Mutating a minibinder against an Actinomycetes acyl dehydratase

The target is an acyl dehydratase from Actinomycetes: MGILSTEGATTLTVPHPSQAPALLGGTFTTPWFVVDDERTKDFEKASYHDEYPHAYEGEDGYGDGLVEGFHLLSLLDVLCNHSVWSEGPWIAWNYGLDNVRFVSVIRTTDPFRVHGHVREVIDRGDQGHLVVTDLRAEVRGRERPGFVATQRALWSTV

Starting minibinder: GDFNTAIIDIDGNEVIIMPFKPEGMPNYYYIVFATVEDEDEVEEIAEKIAEYLSENFGADIEDVEIIDDEIDIEAKR

Predicted complex (target, then binder):
Amino acid sequence: MGILSTEGATTLTVPHPSQAPALLGGTFTTPWFVVDDERTKDFEKASYHDEYPHAYEGEDGYGDGLVEGFHLLSLLDVLCNHSVWSEGPWIAWNYGLDNVRFVSVIRTTDPFRVHGHVREVIDRGDQGHLVVTDLRAEVRGRERPGFVATQRALWSTV
Amino acid sequence: GDFNTAIIDIDGNEVIIMPFKPEGMPNYYYIVFATVEDEDEVEEIAEKIAEYLSENFGADIEDVEIIDDEIDIEAKR
Repeated sequence: MGILSTEGATTLTVPHPSQAPALLGGTFTTPWFVVDDERTKDFEKASYHDEYPHAYEGEDGYGDGLVEGFHLLSLLDVLCNHSVWSEGPWIAWNYGLDNVRFVSVIRTTDPFRVHGHVREVIDRGDQGHLVVTDLRAEVRGRERPGFVATQRALWSTV
Repeated sequence: GDFNTAIIDIDGNEVIIMPFKPEGMPNYYYIVFATVEDEDEVEEIAEKIAEYLSENFGADIEDVEIIDDEIDIEAKR
């Protein structure tokens, strides 16, 4: 399934990665996204849960179409790279994550989108800029977010 | 603006406040967390966080979870 709707989506762009400081204070919103059942099974295989099953499988409400938290975090790369990016020669390295909390369950039937706010852009000299972005996953029709996180992306020109 | 993460200091402890306002919902929601250096102070720090949220955001506590030195708070306005 993937992208469900681009309604309300916004992006941040700069003409060259050396202009990353211009991102400071900027915001973006990803498209609405759905992780379908097929993708959760693919992640189960990729994470070896097909060989090492969860103890809670097949009983409570948590197992019915749940998207695993680390699966959701893996999507931040693709979601952010299509929402905040640079023209010109550019590499965004996944430097780290801070302050991750899984607040409410996102299921394969739940559309969600991620709101980003670039809180800090740290000059790293020859290595480029460390772009620090606070992220909040909105679940359609739900008051609580699905998750929150802070992403550290190292923007480099090489 | 109103959705910017706030990082504050309460008695030497870093407290992270992440505002959230979902489309079509009436309330501002706040995801708040801290790791307290002195575990014996954790409940006192949680109370000061609640006071800060009330005074600065007009937000009331929805949930408090304390595990060892970790505080997780949800609040809304």

All structures here are computer models, and the effects on binding are predicted from them rather than measured.

Mutant 1. E74K ranks level with the starting design, which remains the reference. Binder strand residue Glu74 forms a salt bridge with target Arg144, whereas lysine rests against target Val103. The binder's Glu62 and Asp63 take over the pairing with Arg144, which may offset the charge reversal.

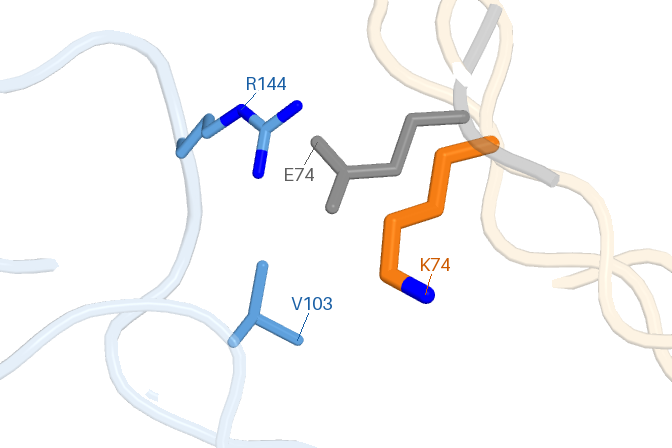
E74K beside target Val103 and Arg144, with the old side chain gray, the new one orange and target residues blue. Here and below, any dashes link polar atoms that lie close in one sampled model; the description keeps to bonds found in a majority of the models.

Mutant 2. F20P+N27K ranks far worse than the reference. Binder Phe20 lies against target Arg136, Glu138 and Pro145, and loop residue Asn27 hydrogen-bonds to target Glu143. The mutant cannot be placed reliably on the target. Proline could distort the strand at position 20, but neither mutation is tested alone.

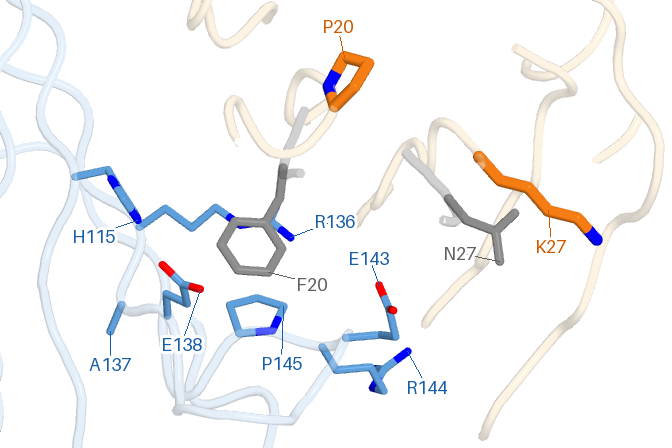
F20P+N27K near target Arg136, Glu138, Glu143 and Pro145.

Mutant 3. With M25H+F33Y+E74Q, predicted affinity falls sharply. In the reference, the binder's loop residue Met25 touches target Gly141 and Arg142, strand residue Phe33 covers target Asn99 and Arg101, and Glu74 pairs with target Arg144. No trustworthy binding mode emerges, so the contacts cannot identify the cause.

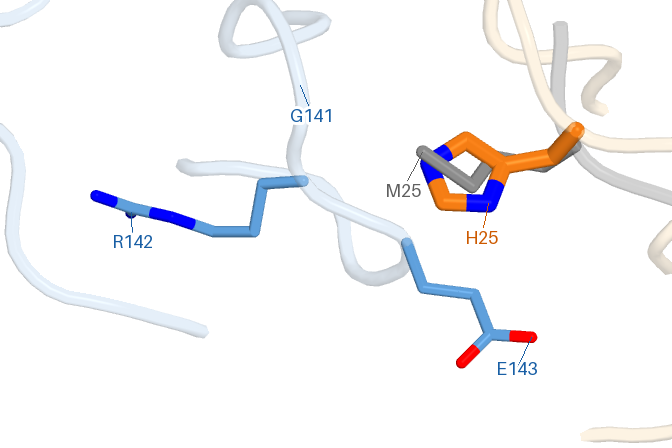
M25H beside target Gly141, Arg142 and Glu143.

Mutant 4. T5Y+M25R is predicted to destabilize the complex severely. The binder's small loop residue Thr5 hydrogen-bonds to target Asp134 and Arg136. Tyrosine may be too bulky there, and arginine at 25 might be repelled by target Arg142, although the mutant's placement is too uncertain to check either idea.

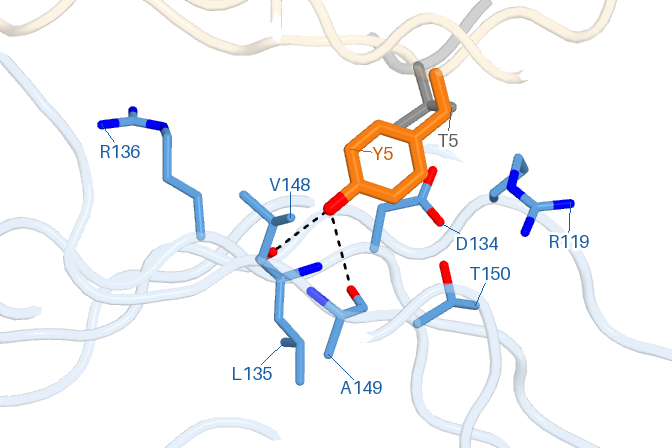
T5Y among target Arg119, Asp134, Arg136 and Val148.

Mutant 5. F33Q+K76A ranks worse. Binder Gln33 trades the ring's packing against target Asn99 and Arg101 for a hydrogen bond to the Asn99 backbone and contact with Val148. Strand position 76 loses its salt bridge to target Glu143 and meets target Tyr62 instead. The whole binder shifts, and its new contacts apparently fail to repay those lost.

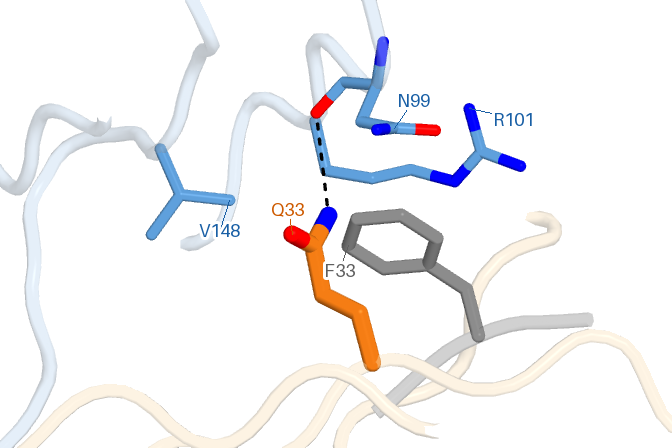
F33Q with target Asn99, Arg101 and Val148.

Mutant 6. Predicted affinity falls steeply for I16G+I31L. Binder Ile31 sits on a hydrophobic patch of target Val103, Pro145 and Val148, while Ile16 only grazes target Asn99. Both are strand residues, so losing their beta-branched side chains may weaken the sheet as well as the packing. The mutant yields no dependable complex to inspect.

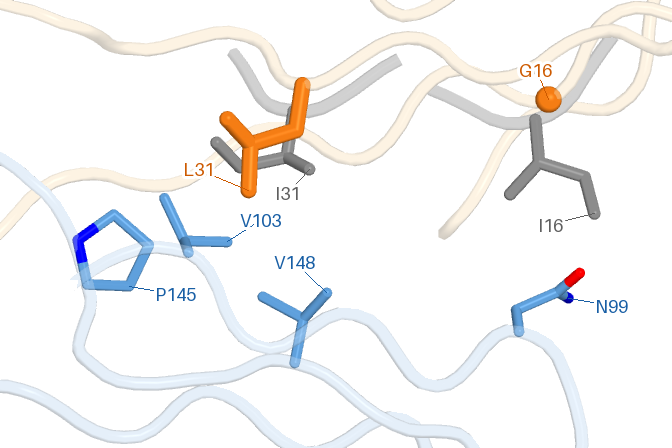
I16G+I31L near target Asn99, Val103, Pro145 and Val148.

Mutant 7. N27Y+E74D is predicted to destabilize the complex. Binder Asp74 keeps the salt bridge to target Arg144, but Tyr27 merely brushes target Glu143, where asparagine made a hydrogen bond. That loss alone does not establish the cause, since the shorter acid or the bulky loop residue could also matter.

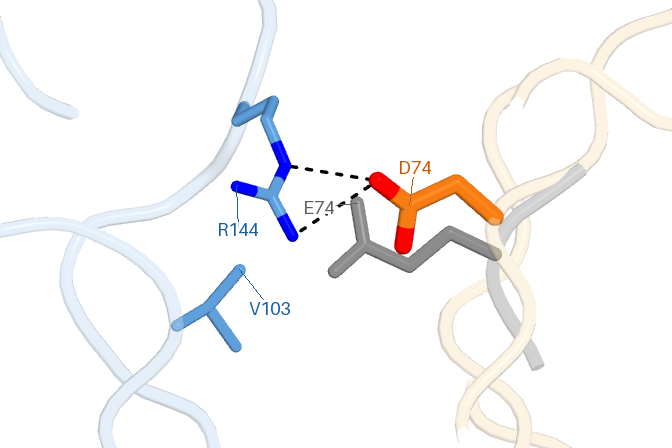
E74D beside target Val103 and Arg144.

Mutant 8. D72P ranks far worse. It removes the binder's salt bridge from Asp72 to target Arg101, and the binder no longer finds a credible position. Proline also lacks the backbone NH used in strand pairing, so the damage may extend to the fold.

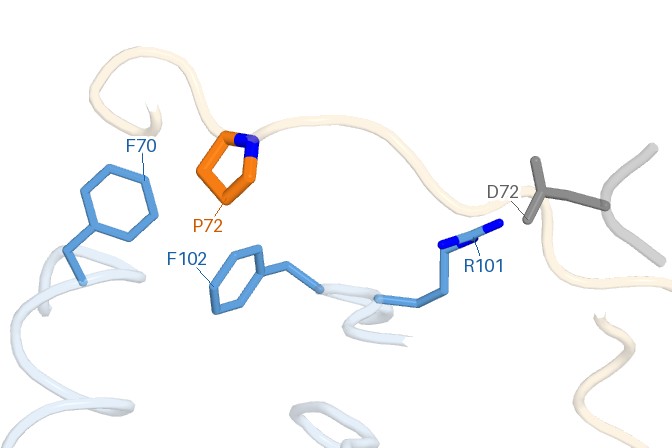
D72P, overlaid on the reference pose, near target Phe70, Arg101 and Phe102.

Mutant 9. F20L+E74M leaves predicted affinity about unchanged and is not kept. Binder Leu20 still reaches target Arg136 and Pro145, though not Glu138. Met74 leans on target Val103, while binder Glu62 and Asp63 again pick up target Arg144, suggesting that the acid at 74 is replaceable.

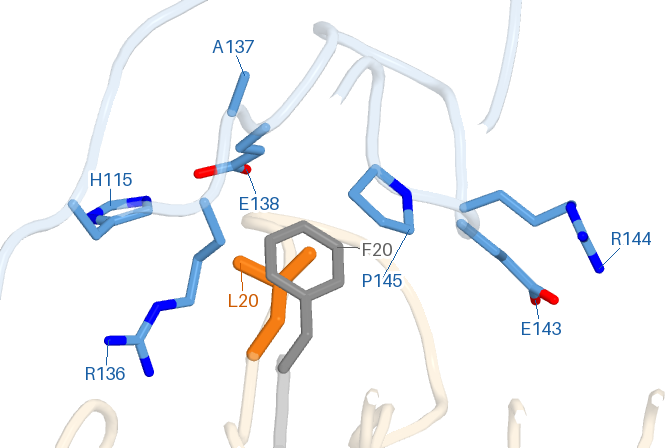
F20L among target Arg136, Glu138 and Pro145.

Mutant 10. F3Y+K76E ranks about the same, so the starting design is still the reference. In the binder's N-terminal loop, Tyr3 keeps the backbone hydrogen bond to target Arg136, packs against it and His115, and hydrogen-bonds to His115. Glu76 gives up the salt bridge to target Glu143. Gain and loss may cancel, or both may be small.

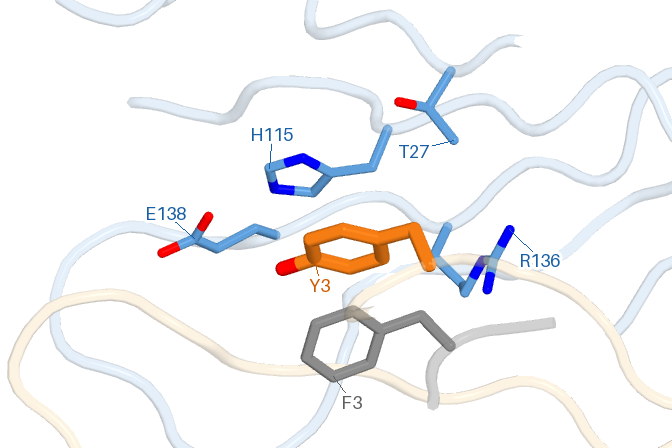
F3Y with target Thr27, His115, Arg136 and Glu138.

Mutant 11. M18F ranks better and becomes the reference. On its binder strand, Met18 contacts target Asp134, Arg136 and Val148. Phenylalanine retains these and extends to Asn99 and Ala149, so the broad, rigid ring probably covers this part of the target's sheet more fully. The gain comes even though binder Asn27 loses its hydrogen bond to target Glu143.

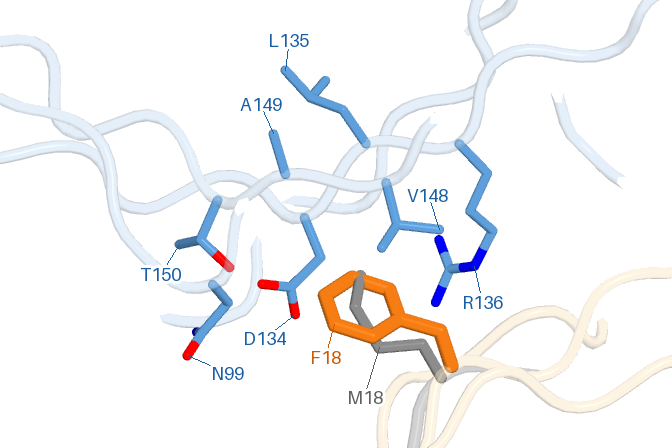
M18F among target Asn99, Asp134, Arg136, Val148 and Ala149.

Mutant 12. G1Q makes no appreciable difference to the ranking and is dropped. Neither glycine nor glutamine at the binder's N-terminus has a lasting contact with the target, which fits the neutral result.

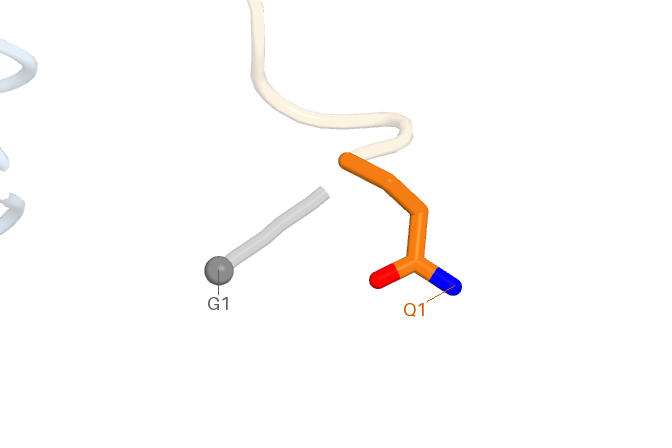
G1Q, with the old binder overlaid on the new pose and no target residue near enough to draw.

Mutant 13. F3W+F18I+F20M is predicted to destabilize the complex strongly. Binder Trp3 adds packing against target Thr27 and His115, and Met20 preserves the contacts of Phe20. Ile18, however, touches only target Val148, abandoning Asn99, Asp134, Arg136 and Ala149. That shrunken footprint is a plausible cause, though this mutant does not isolate it.

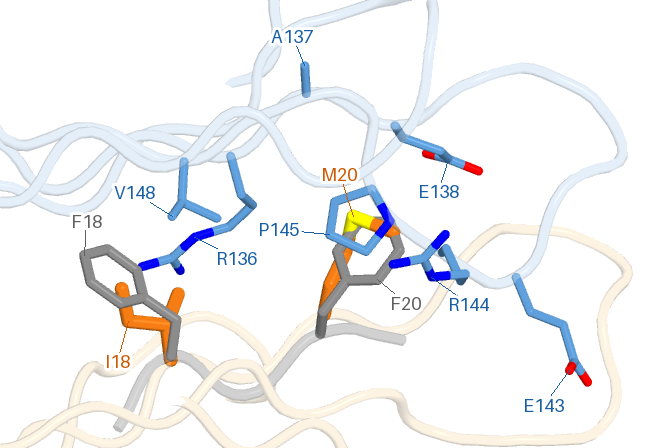
F18I+F20M near target Arg136, Glu138, Pro145 and Val148.

Mutant 14. Predicted affinity falls with E23K. Binder loop residue Glu23 forms a salt bridge with target Arg113 and a backbone hydrogen bond to target Glu138, despite that neighbor's like charge. Lysine might seem a natural partner for Glu138, yet it holds no steady contact, and binder Pro22 and Met25 lose some packing too. The acid seems to anchor this loop.

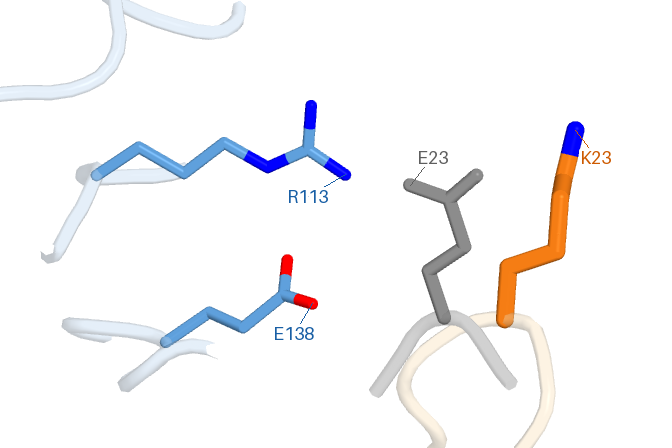
E23K beside target Arg113 and Glu138.

Mutant 15. P19E ranks on a par with the reference and is not carried forward. This binder strand position loses its backbone hydrogen bond to target Arg136, and binder Phe3 and Thr5 lose their hydrogen bonds to it too. Phe3 settles against target His117, Asp134 and Leu135, perhaps compensating.

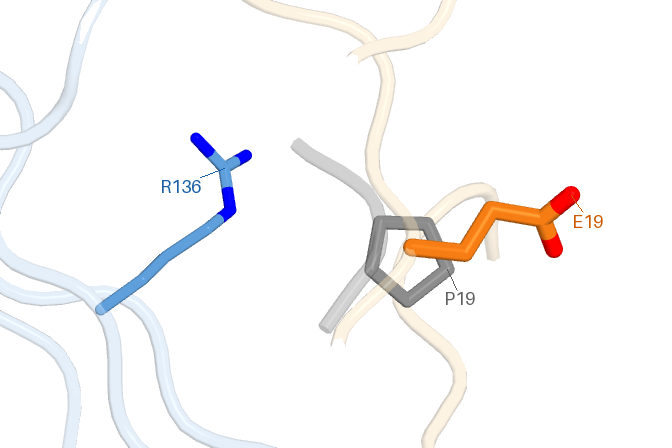
P19E beside target Arg136.

Mutant 16. I16H+F33V is predicted to stabilize the complex and joins M18F in the reference. Binder His16 keeps isoleucine's contact with target Asn99 and adds a hydrogen bond, a sensible match for a polar partner. Val33 still touches target Asn99 and Arg101 with a smaller side chain well suited to strands. Binder Thr5 also gains hydrogen bonding to target His117, while it and Phe3 lose theirs to Arg136. Either mutation, or both, could drive the gain.

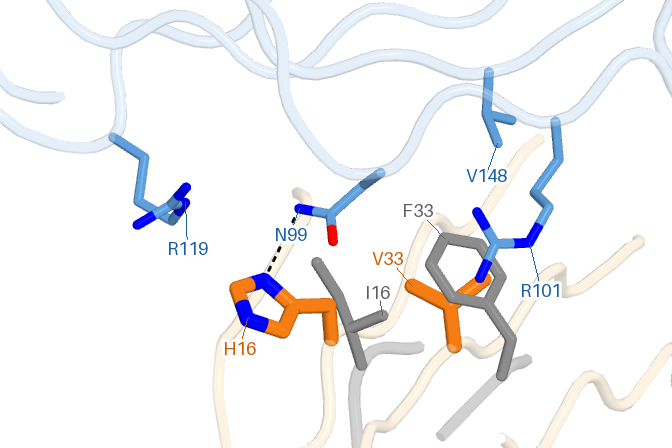
I16H+F33V with target Asn99, Arg101, Arg119 and Val148.

Mutant 17. Predicted affinity rises with T5S+F20L+M25F, making this mutant the reference. Binder Ser5 retains the hydrogen bonds to target His117 and Asp134, Leu20 stays against target Glu138 and Pro145, and Phe25 spans target Gly141 to Glu143 as methionine did. Elsewhere, binder Phe3 regains its backbone bond to target Arg136 and Lys76 gains packing against target Glu143. Since the mutated positions keep nearly the same partners, the contacts do not clearly explain the gain.

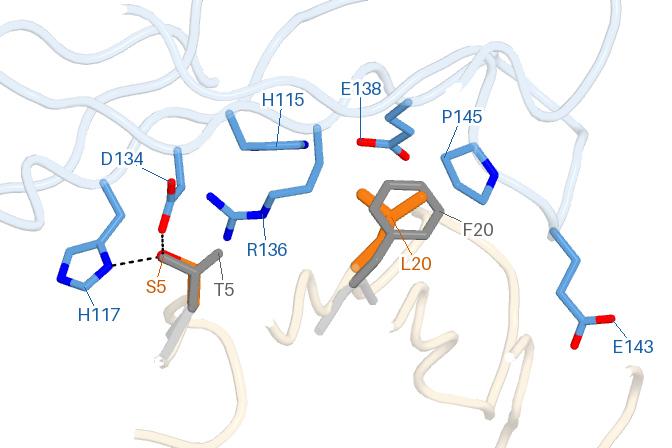
T5S+F20L near target His117, Asp134, Arg136, Glu138 and Pro145.

The best design overall carries T5S+I16H+M18F+F20L+M25F+F33V and ranks far better than the start, with a confidently modelled interface: GDFNSAIIDIDGNEVHIFPLKPEGFPNYYYIVVATVEDEDEVEEIAEKIAEYLSENFGADIEDVEIIDDEIDIEAKR

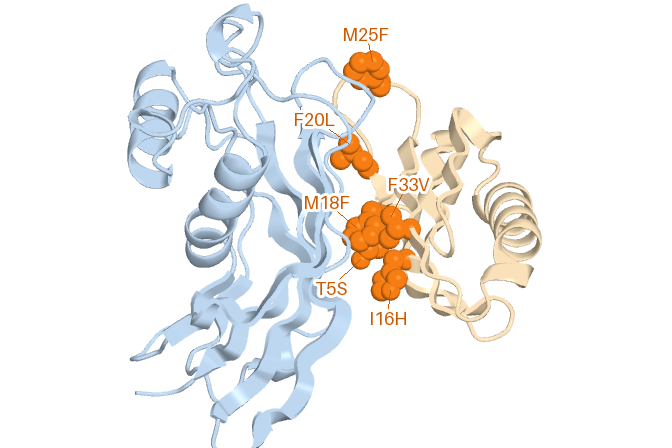
The final complex, with the target pale blue, the binder pale orange and side chains that differ from the start as orange spheres.

Against this target, the predictions favor a hydrophobic strand face bordered by polar and charged anchors. The clearest preference is phenylalanine at binder position 18, covering target Asn99, Asp134, Arg136, Val148 and Ala149. Nearby, Ile31 occupies the target's Val103, Pro145 and Val148 patch, and position 20 accepts leucine or phenylalanine. His16 and Val33 are favored as a pair over target Asn99 and Arg101. The best-ranked designs also have a small hydroxyl side chain at 5, facing target His117 and Asp134, and a hydrophobic one at 25, along the target's Gly141 to Glu143 loop, although those positions are only tested in combinations.

Among the charges, the predictions favor keeping binder Glu23 opposite target Arg113 and Asp72 opposite target Arg101, while positions 1, 19 and 74 tolerate substitution. They argue against reversing the charge at 23 or putting proline in the strand at 72. On the weaker evidence of combined mutations, they also disfavor proline at 20, glycine at 16, isoleucine at 18, tyrosine at 5 and histidine or arginine at 25.